# Reading a nanobody interface with a CBS domain protein

Our starting design is a 114-residue nanobody that sits against a CBS domain-containing protein from Tissierellia bacterium, using its framework as well as its three CDR loops. Nothing here is measured: every structure and outcome is computed.

Target: MSIAFYLTLKSEVVYETPDATVRQLMERLDYHNYSAIPILDYDGRYIGTITEGDILRRIRKLNGDEGIRDLEKVTVNDLERGKKYQPVRIDANMRDLLYIVEHQNFVPVVDDQGVFIGIVKRSDVIHRLADVFHQSTLPE

Starting binder: QVQLVETGGGLVQPGGSLRLSCTASGFSITDYIITWYRQAPGKQRELVAVIIDDGTSTNYTDSVRGRFTISRDNTKNMVYLQMNSLKPEDTAVYYCNVPRRGSWGQGTQVTVSS

Here is the predicted structure of the unmutated complex.
């Protein structure tokens, strides 16, 4: 039931800083086949998540005077974030994460000072809850 | 009065072993997740190991996996970190933490040096 067992710890998580460019974000997302990336400040605190949707919305605003090459100068700080990812503490319950992963493909995990510890993937939440359901629903 | 006290740090040669202890007073650790963190000079504090309240499920950061083992003895109100195959990069102050209470110890220094 504890999320601690299912943590993907920070050393295994791809993340970026606020000064990362949109080009860098797109390359990281594409290389890792991810749809979102957590953003940490220089003290290691979780400050948000950038999704492919966030990047796409910024690209759509380039229909004006800006070209696609300007994305090499646009950073995380310049992006409008559409949806805030809800972080949890390491002592959170896996069942409560089900409501969070309905809208987030991962759950950021932080300590009591907001420092990023890692993530719990949506797939891990789903697999754990599916295992519990299978074990508890035996009558045929 | 809630208190966590870390002991067992010291100077050790590369490849050596140490066992850290965290003694809790003022509350029972039985139903709590316990973590070990470390902080090297000039670096951010990092989570090293976690043991959940069932006493057997654990997780570790990659750099220590297979070398460090977290364990607990709820009857003694203690948590341990067995550190084997120590490397110079393991040099840090090690802290135990109870996340739900927001409780931290003062830390114990581990130095791995020839």
């Amino acid at each position: 039931m504890s999320i601690a067992f299912y943590l993907t710890l920070k050393s295994e998580v791809v993340y970026e800083t606020p000064d990362a460019t949109v080009r860098q974000l797109m390359e990281r997302l594409d290389y890792h086949n991810y749809s979102a990336i957590p953003i940490l400040d220089y003290d290691g605190r979780y400050i948000g998540t950038i999704t492919e949707g966030d990047i796409l919305r910024r690209i759509r605003k380039l229909n004006g005077d800006e070209g696609i090459r300007d994305l090499e100068k646009v950073t995380v700080n310049d992006l409008e974030r559409g949806k805030k990812y809800q972080p949890v503490r390491i002592d959170a319950n896996m069942r409560d994460l089900l409501y969070i992963v309905e809208h987030q493909n991962f759950v950021p995990v932080v300590d009591d000072q907001g420092v990023f510890i890692g993530i719990v993937k949506r797939s891990d939440v789903i697999h754990r809850l599916a295992d519990v359901f299978h074990q508890s629903t035996l009558p045929e | 009065q809630v208190q966590l006290v870390e002991t067992g740090g010291g100077l050790v040669q590369p490849g050596g072993s140490l066992r850290l202890s965290c003694t809790a007073s003022g509350f029972s650790i039985t139903d709590y997740i316990i973590t070990w963190y470390r902080q090297a000079p000039g670096k951010q504090r990092e989570l090293v190991a976690v043991i959940i309240d069932d006493g057997t499920s654990t997780n570790y950061t990659d750099s220590v996996r297979g070398r460090f083992t977290i364990s607990r003895d709820n009857t003694k109100n203690m948590v341990y970190l067995q550190m084997n195959s120590l490397k110079p990069e393991d040099t840090a102050v090690y802290y135990c933490n109870v996340p739900r209470r927001g409780s931290w110890g003062q830390g114990t220094q581990v130095t791995v040096s020839s």

Numbering runs sequentially along each chain, without an antibody scheme. The binder's CDR2 lies along the target's N-terminal segment, where binder N59 hydrogen-bonds to the backbone of A4 and L7. In CDR3, P99 meets target R89 and I90, and R100 forms a salt bridge with target D91. Framework residues Q44, L47 and W104 extend the interface.

Each candidate mutates the parent, the best binder so far, and is compared with it.

## N59P

Does N59P disrupt the binder's association with the target?

Prediction: Yes, severely, and no reliable pose emerges. Proline lacks the amide that can bond to target A4 and L7, and it may also distort CDR2. We keep the parent.

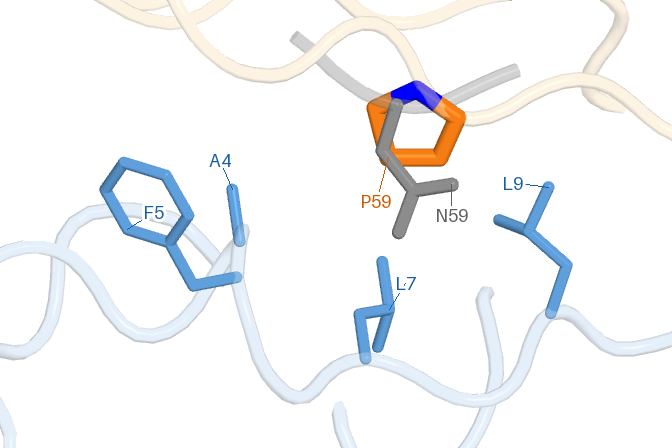
N59P beside target A4, F5, L7 and L9, with the old side chain gray, the new one orange and target residues blue. Here and below, any dashes link polar atoms that lie close in one sampled model; some don't hold up in repeat predictions, and the text doesn't count them.

## T35I/I52L/G102Q

If we make T35I/I52L/G102Q, do we lose affinity?

Prediction: Yes, affinity falls sharply. In the parent, I52 rests against target S2 and A4, while T35 and G102 only graze the target. The candidate cannot be placed with confidence, so its contacts cannot identify a culprit.

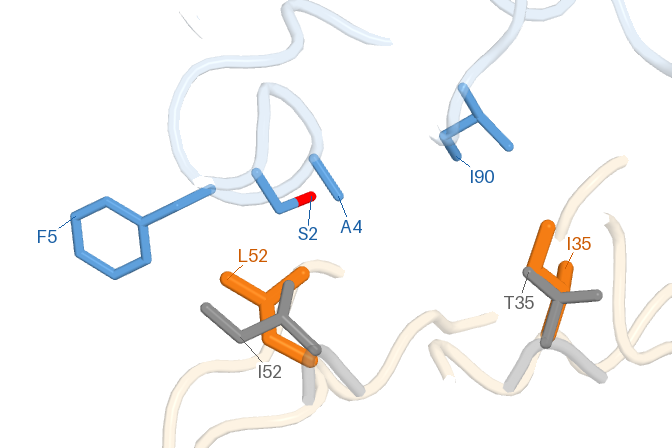
I52L and T35I with target S2, A4, F5 and I90.

## T35S/P99L/R100F

How would you characterise the effect of T35S/P99L/R100F on binding?

Prediction: Unfavourable; binding suffers greatly, and the pose is uncertain. Phenylalanine cannot reproduce R100's salt bridge to target D91, and leucine removes proline's restraint on CDR3. Either could matter, as could T35S.

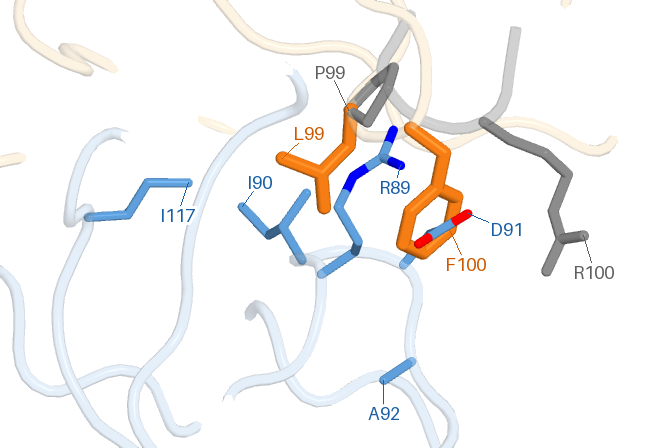
R100F and P99L laid onto the parent's pose, near target R89, I90 and D91.

## T35L/N59Y/P99E

Does binding rise after T35L/N59Y/P99E?

Prediction: No, it falls steeply, leaving no convincing pose. This candidate replaces both the asparagine bonded to the target backbone and the proline lying against target I90. Disturbing two anchors is a plausible cause, but we cannot apportion the loss.

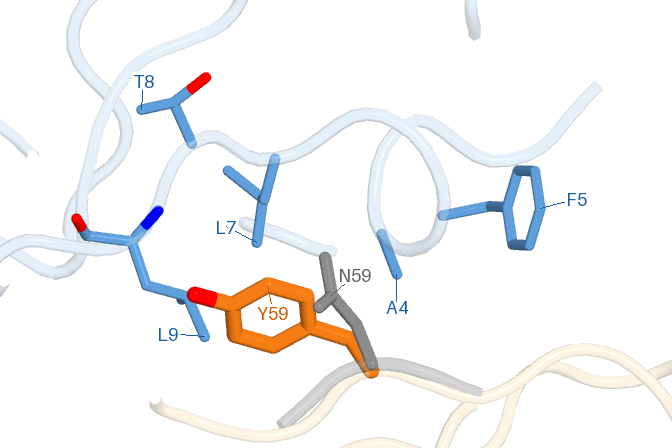
N59Y laid onto the parent's pose, near target A4, F5 and L7.

## D31S/Y32N/I33T

Should D31S/Y32N/I33T be avoided?

Prediction: Not necessarily; it is about neutral, and the parent stays. CDR1 positions 31 and 32 make no lasting contact before or after. The smaller T33 gives up packing against target D91 and just brushes target S2, suggesting some tolerance in this loop.

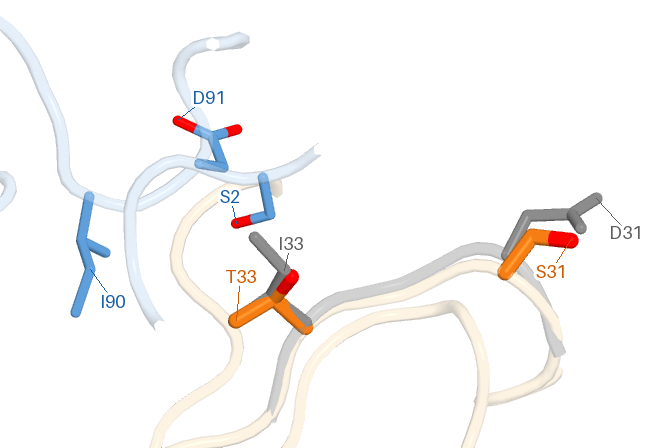
I33T and D31S with target S2, I90 and D91.

## I33T/T58H/P99F

Does I33T/T58H/P99F disrupt association?

Prediction: Yes, badly, with no dependable pose. I33T is tolerated in the previous combination, and binder T58 only skims target F5. Suspicion therefore falls on the bulky ring replacing P99 beside target R89 and I90, though that mutation is not isolated.

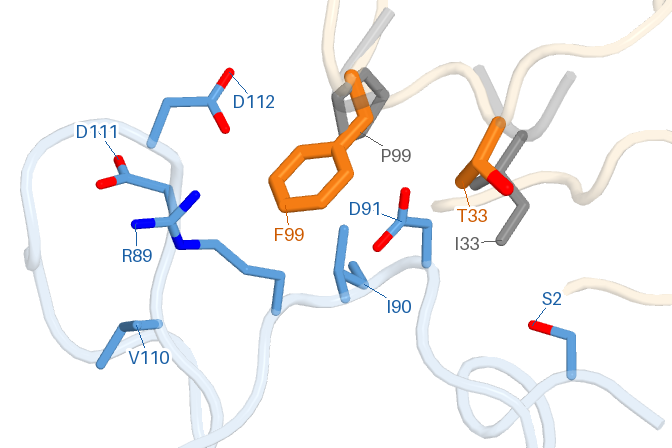
P99F and I33T with target S2, R89, I90 and D91.

## N59R

If we make N59R, do we lose affinity?

Prediction: No, we gain it. The CDR2 hydrogen bonds shift from the backbone of target A4 and L7 to that of F5 and L7. Arginine's reach and multiple donors probably suit these backbone carbonyls. Elsewhere, binder D62 gains packing against target S11, while binder V50 and I52 lose theirs against target A4 and S2, respectively. N59R is carried forward.

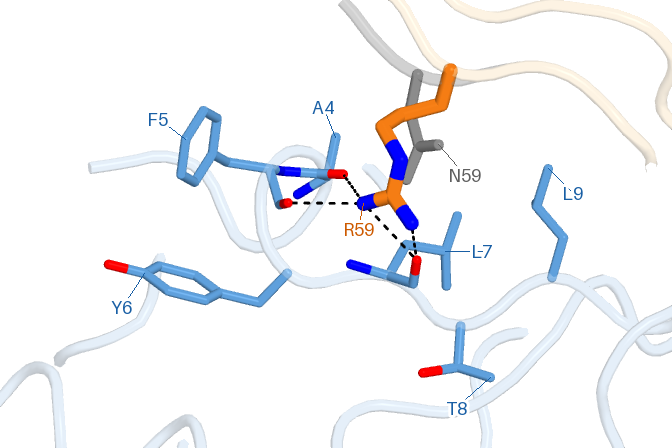
N59R beside target residues A4 through L9.

## I29V/I52T/R59N

How would you characterise the effect of I29V/I52T/R59N?

Prediction: Neutral; binding is essentially unaltered. The restored N59 bonds to the backbone of target A4, F5 and L7. Binder position 52 trades target A4 and F5 for S2, and position 29 still lacks a steady contact. The accompanying mutations may offset losing arginine. The parent keeps R59.

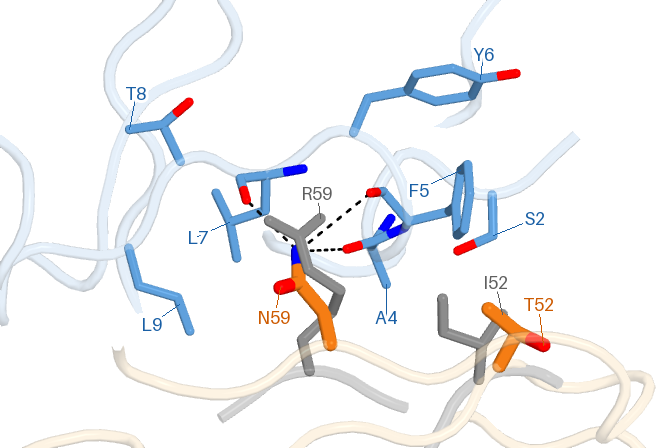
R59N and I52T with target S2, A4, F5 and L7.

## S57F

Does binding rise after S57F?

Prediction: No, it falls. This CDR2 serine lies against target F5, and phenylalanine reaches A4 as well. However, binder I52 loses target A4, and binder D62 loses its hydrogen bond and packing with target S11. The larger ring may gain local contact by shifting the rest of the binder. Serine stays.

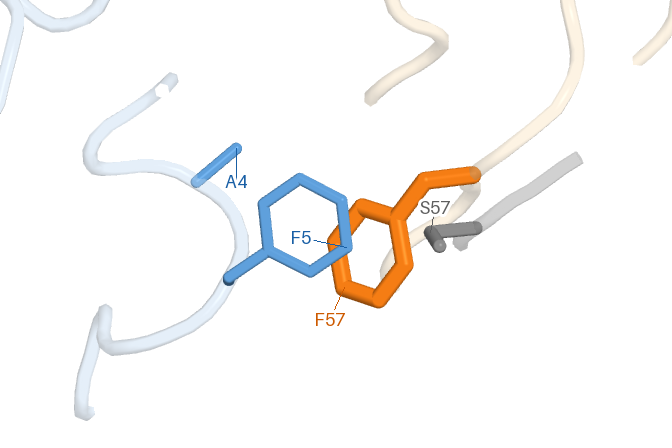
S57F with target A4 and F5.

## D53N/P99E/R100Y

Should D53N/P99E/R100Y be avoided?

Prediction: Yes, binding drops heavily and the pose is unresolved. In the parent, D53 hardly reaches target S2, while R100 rests against target D91. Adding an acid and removing a positive charge near that aspartate could be unfavourable, as could losing proline itself.

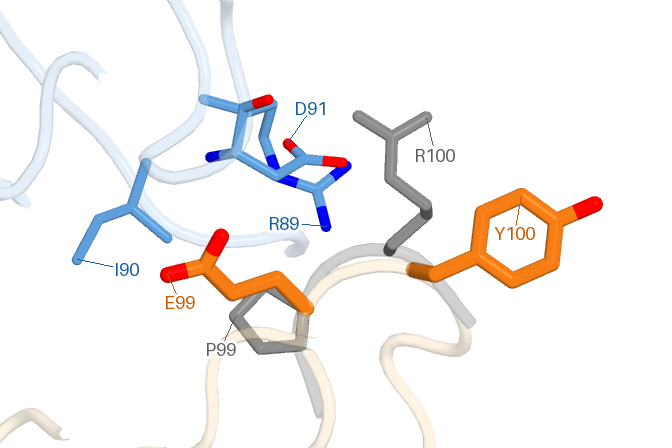
P99E and R100Y laid onto the parent's pose, near target R89, I90 and D91.

## P99S

Does P99S disrupt association?

Prediction: Yes, severely; this mutation alone leaves no trustworthy pose. Binder P99 hydrogen-bonds through its backbone to target R89 and presses against target I90. Serine retains the backbone carbonyl, so what goes missing is probably the ring's nonpolar surface and its hold on the loop's shape.

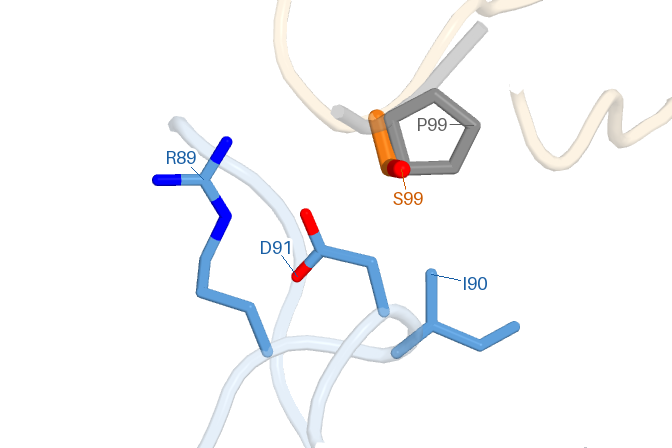
P99S with target R89, I90 and D91.

## Y32E/I33M/G102R

If we make Y32E/I33M/G102R, do we lose affinity?

Prediction: No, we gain it. In this parent, I33 and G102 touch the target only lightly. Flexible M33 now settles against target I90 and D91, while R102 extends from CDR3 to target R89 and D112. That aspartate may offset repulsion between the two arginines. Binder position 32 still has no steady partner.

Framework R45, L47 and W104 gain packing against target V115, I90 and D111, respectively, although L47, V50 and I52 each lose a contact. No single mutation can claim the improvement, and all three are carried forward.

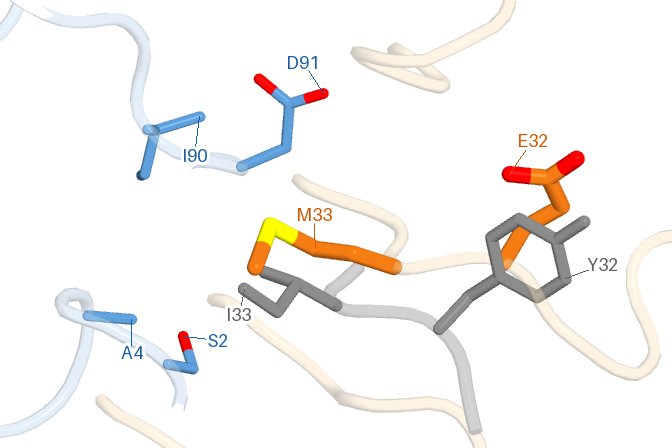
I33M and Y32E with target S2, A4, I90 and D91.

## I52S/S57E/P99L

How would you characterise the effect of I52S/S57E/P99L?

Prediction: Strongly unfavourable; binding suffers. Both mutated CDR2 residues still touch target F5. Binder L99 keeps the packing against target I90 and D91 but loses the backbone bond to R89, and binder M33 shifts to target S2 and F5. Nonpolar bulk seems a poor substitute for proline's geometry, though the CDR2 mutations may contribute.

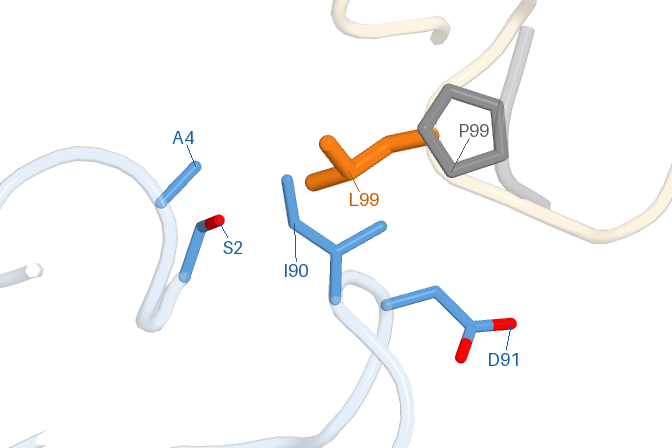
P99L near target I90 and D91, with the parent laid onto the candidate's pose.

## D54G/R59N/R102D

Does binding rise after D54G/R59N/R102D?

Prediction: No, it falls sharply, with no credible pose. Binder D54 has no stable contact to lose, but R59 now both bonds to the target backbone and lies against target F5 and L9. Shortening it may cost packing, while binder D102 could repel target D112.

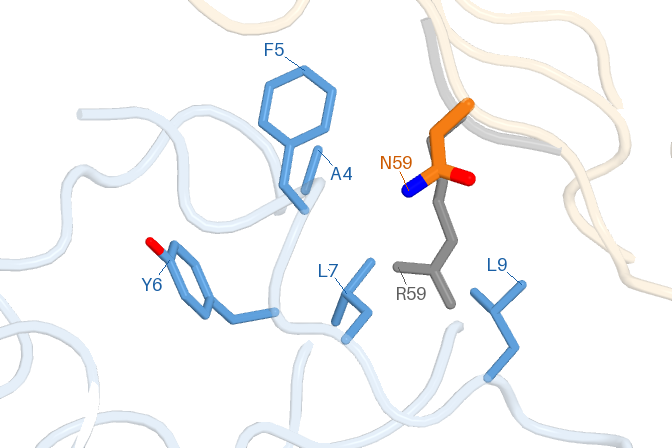
R59N laid onto the parent's pose, near target A4, F5, L7 and L9.

## I52S/R59T/P99V

Should I52S/R59T/P99V be avoided?

Prediction: Yes, binding drops greatly, and the binder's placement is uncertain. Two side chains covering target F5 shrink, and the proline beside target I90 disappears. Losing proline could suffice, judging from P99S, but these effects are not separated.

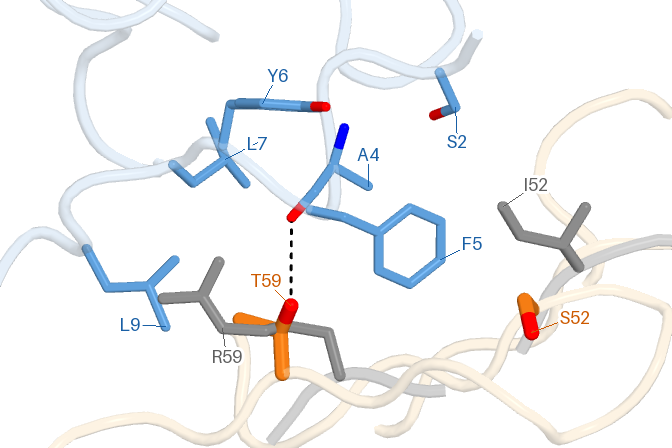
R59T and I52S with target A4, F5, L7 and L9.

## What this target wants

The best design carries Y32E/I33M/N59R/G102R. It is predicted to bind far better than the start, with moderate confidence in its interface.

Final binder: QVQLVETGGGLVQPGGSLRLSCTASGFSITDEMITWYRQAPGKQRELVAVIIDDGTSTRYTDSVRGRFTISRDNTKNMVYLQMNSLKPEDTAVYYCNVPRRRSWGQGTQVTVSS

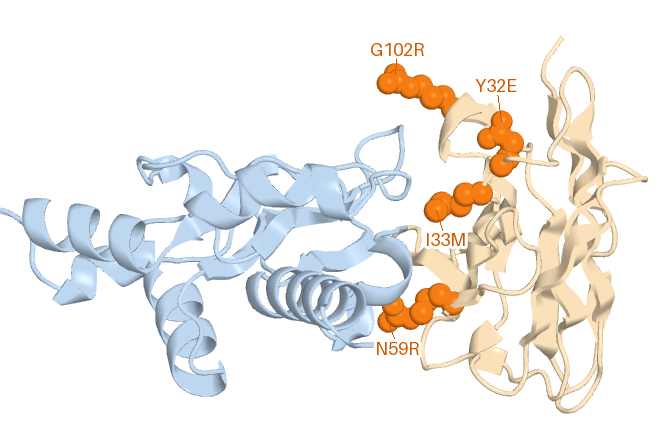
The final complex, with the target pale blue, the binder pale orange and side chains that differ from the start as orange spheres.

The predictions favour proline at binder position 99, against target R89, I90 and D91. Every candidate replacing it fares far worse, although only serine is tested alone. At 59, they favour arginine, a long hydrogen-bond donor for the target's N-terminal backbone, with I52 and a small S57 beside target F5. Methionine at 33 and arginine at 102, introduced together with E32, add packing around target I90 and D112.

The framework also carries the modelled interface, though it is never varied: Q44 bonds to target K10, R45 pairs with target D111, W104 bonds to target D112, and Y37 and L47 cover target I117.

The predictions argue against replacing P99, putting proline at 59 or adding phenylalanine at 57. More tentatively, they discourage acidic CDR3 side chains near target D91 and D112.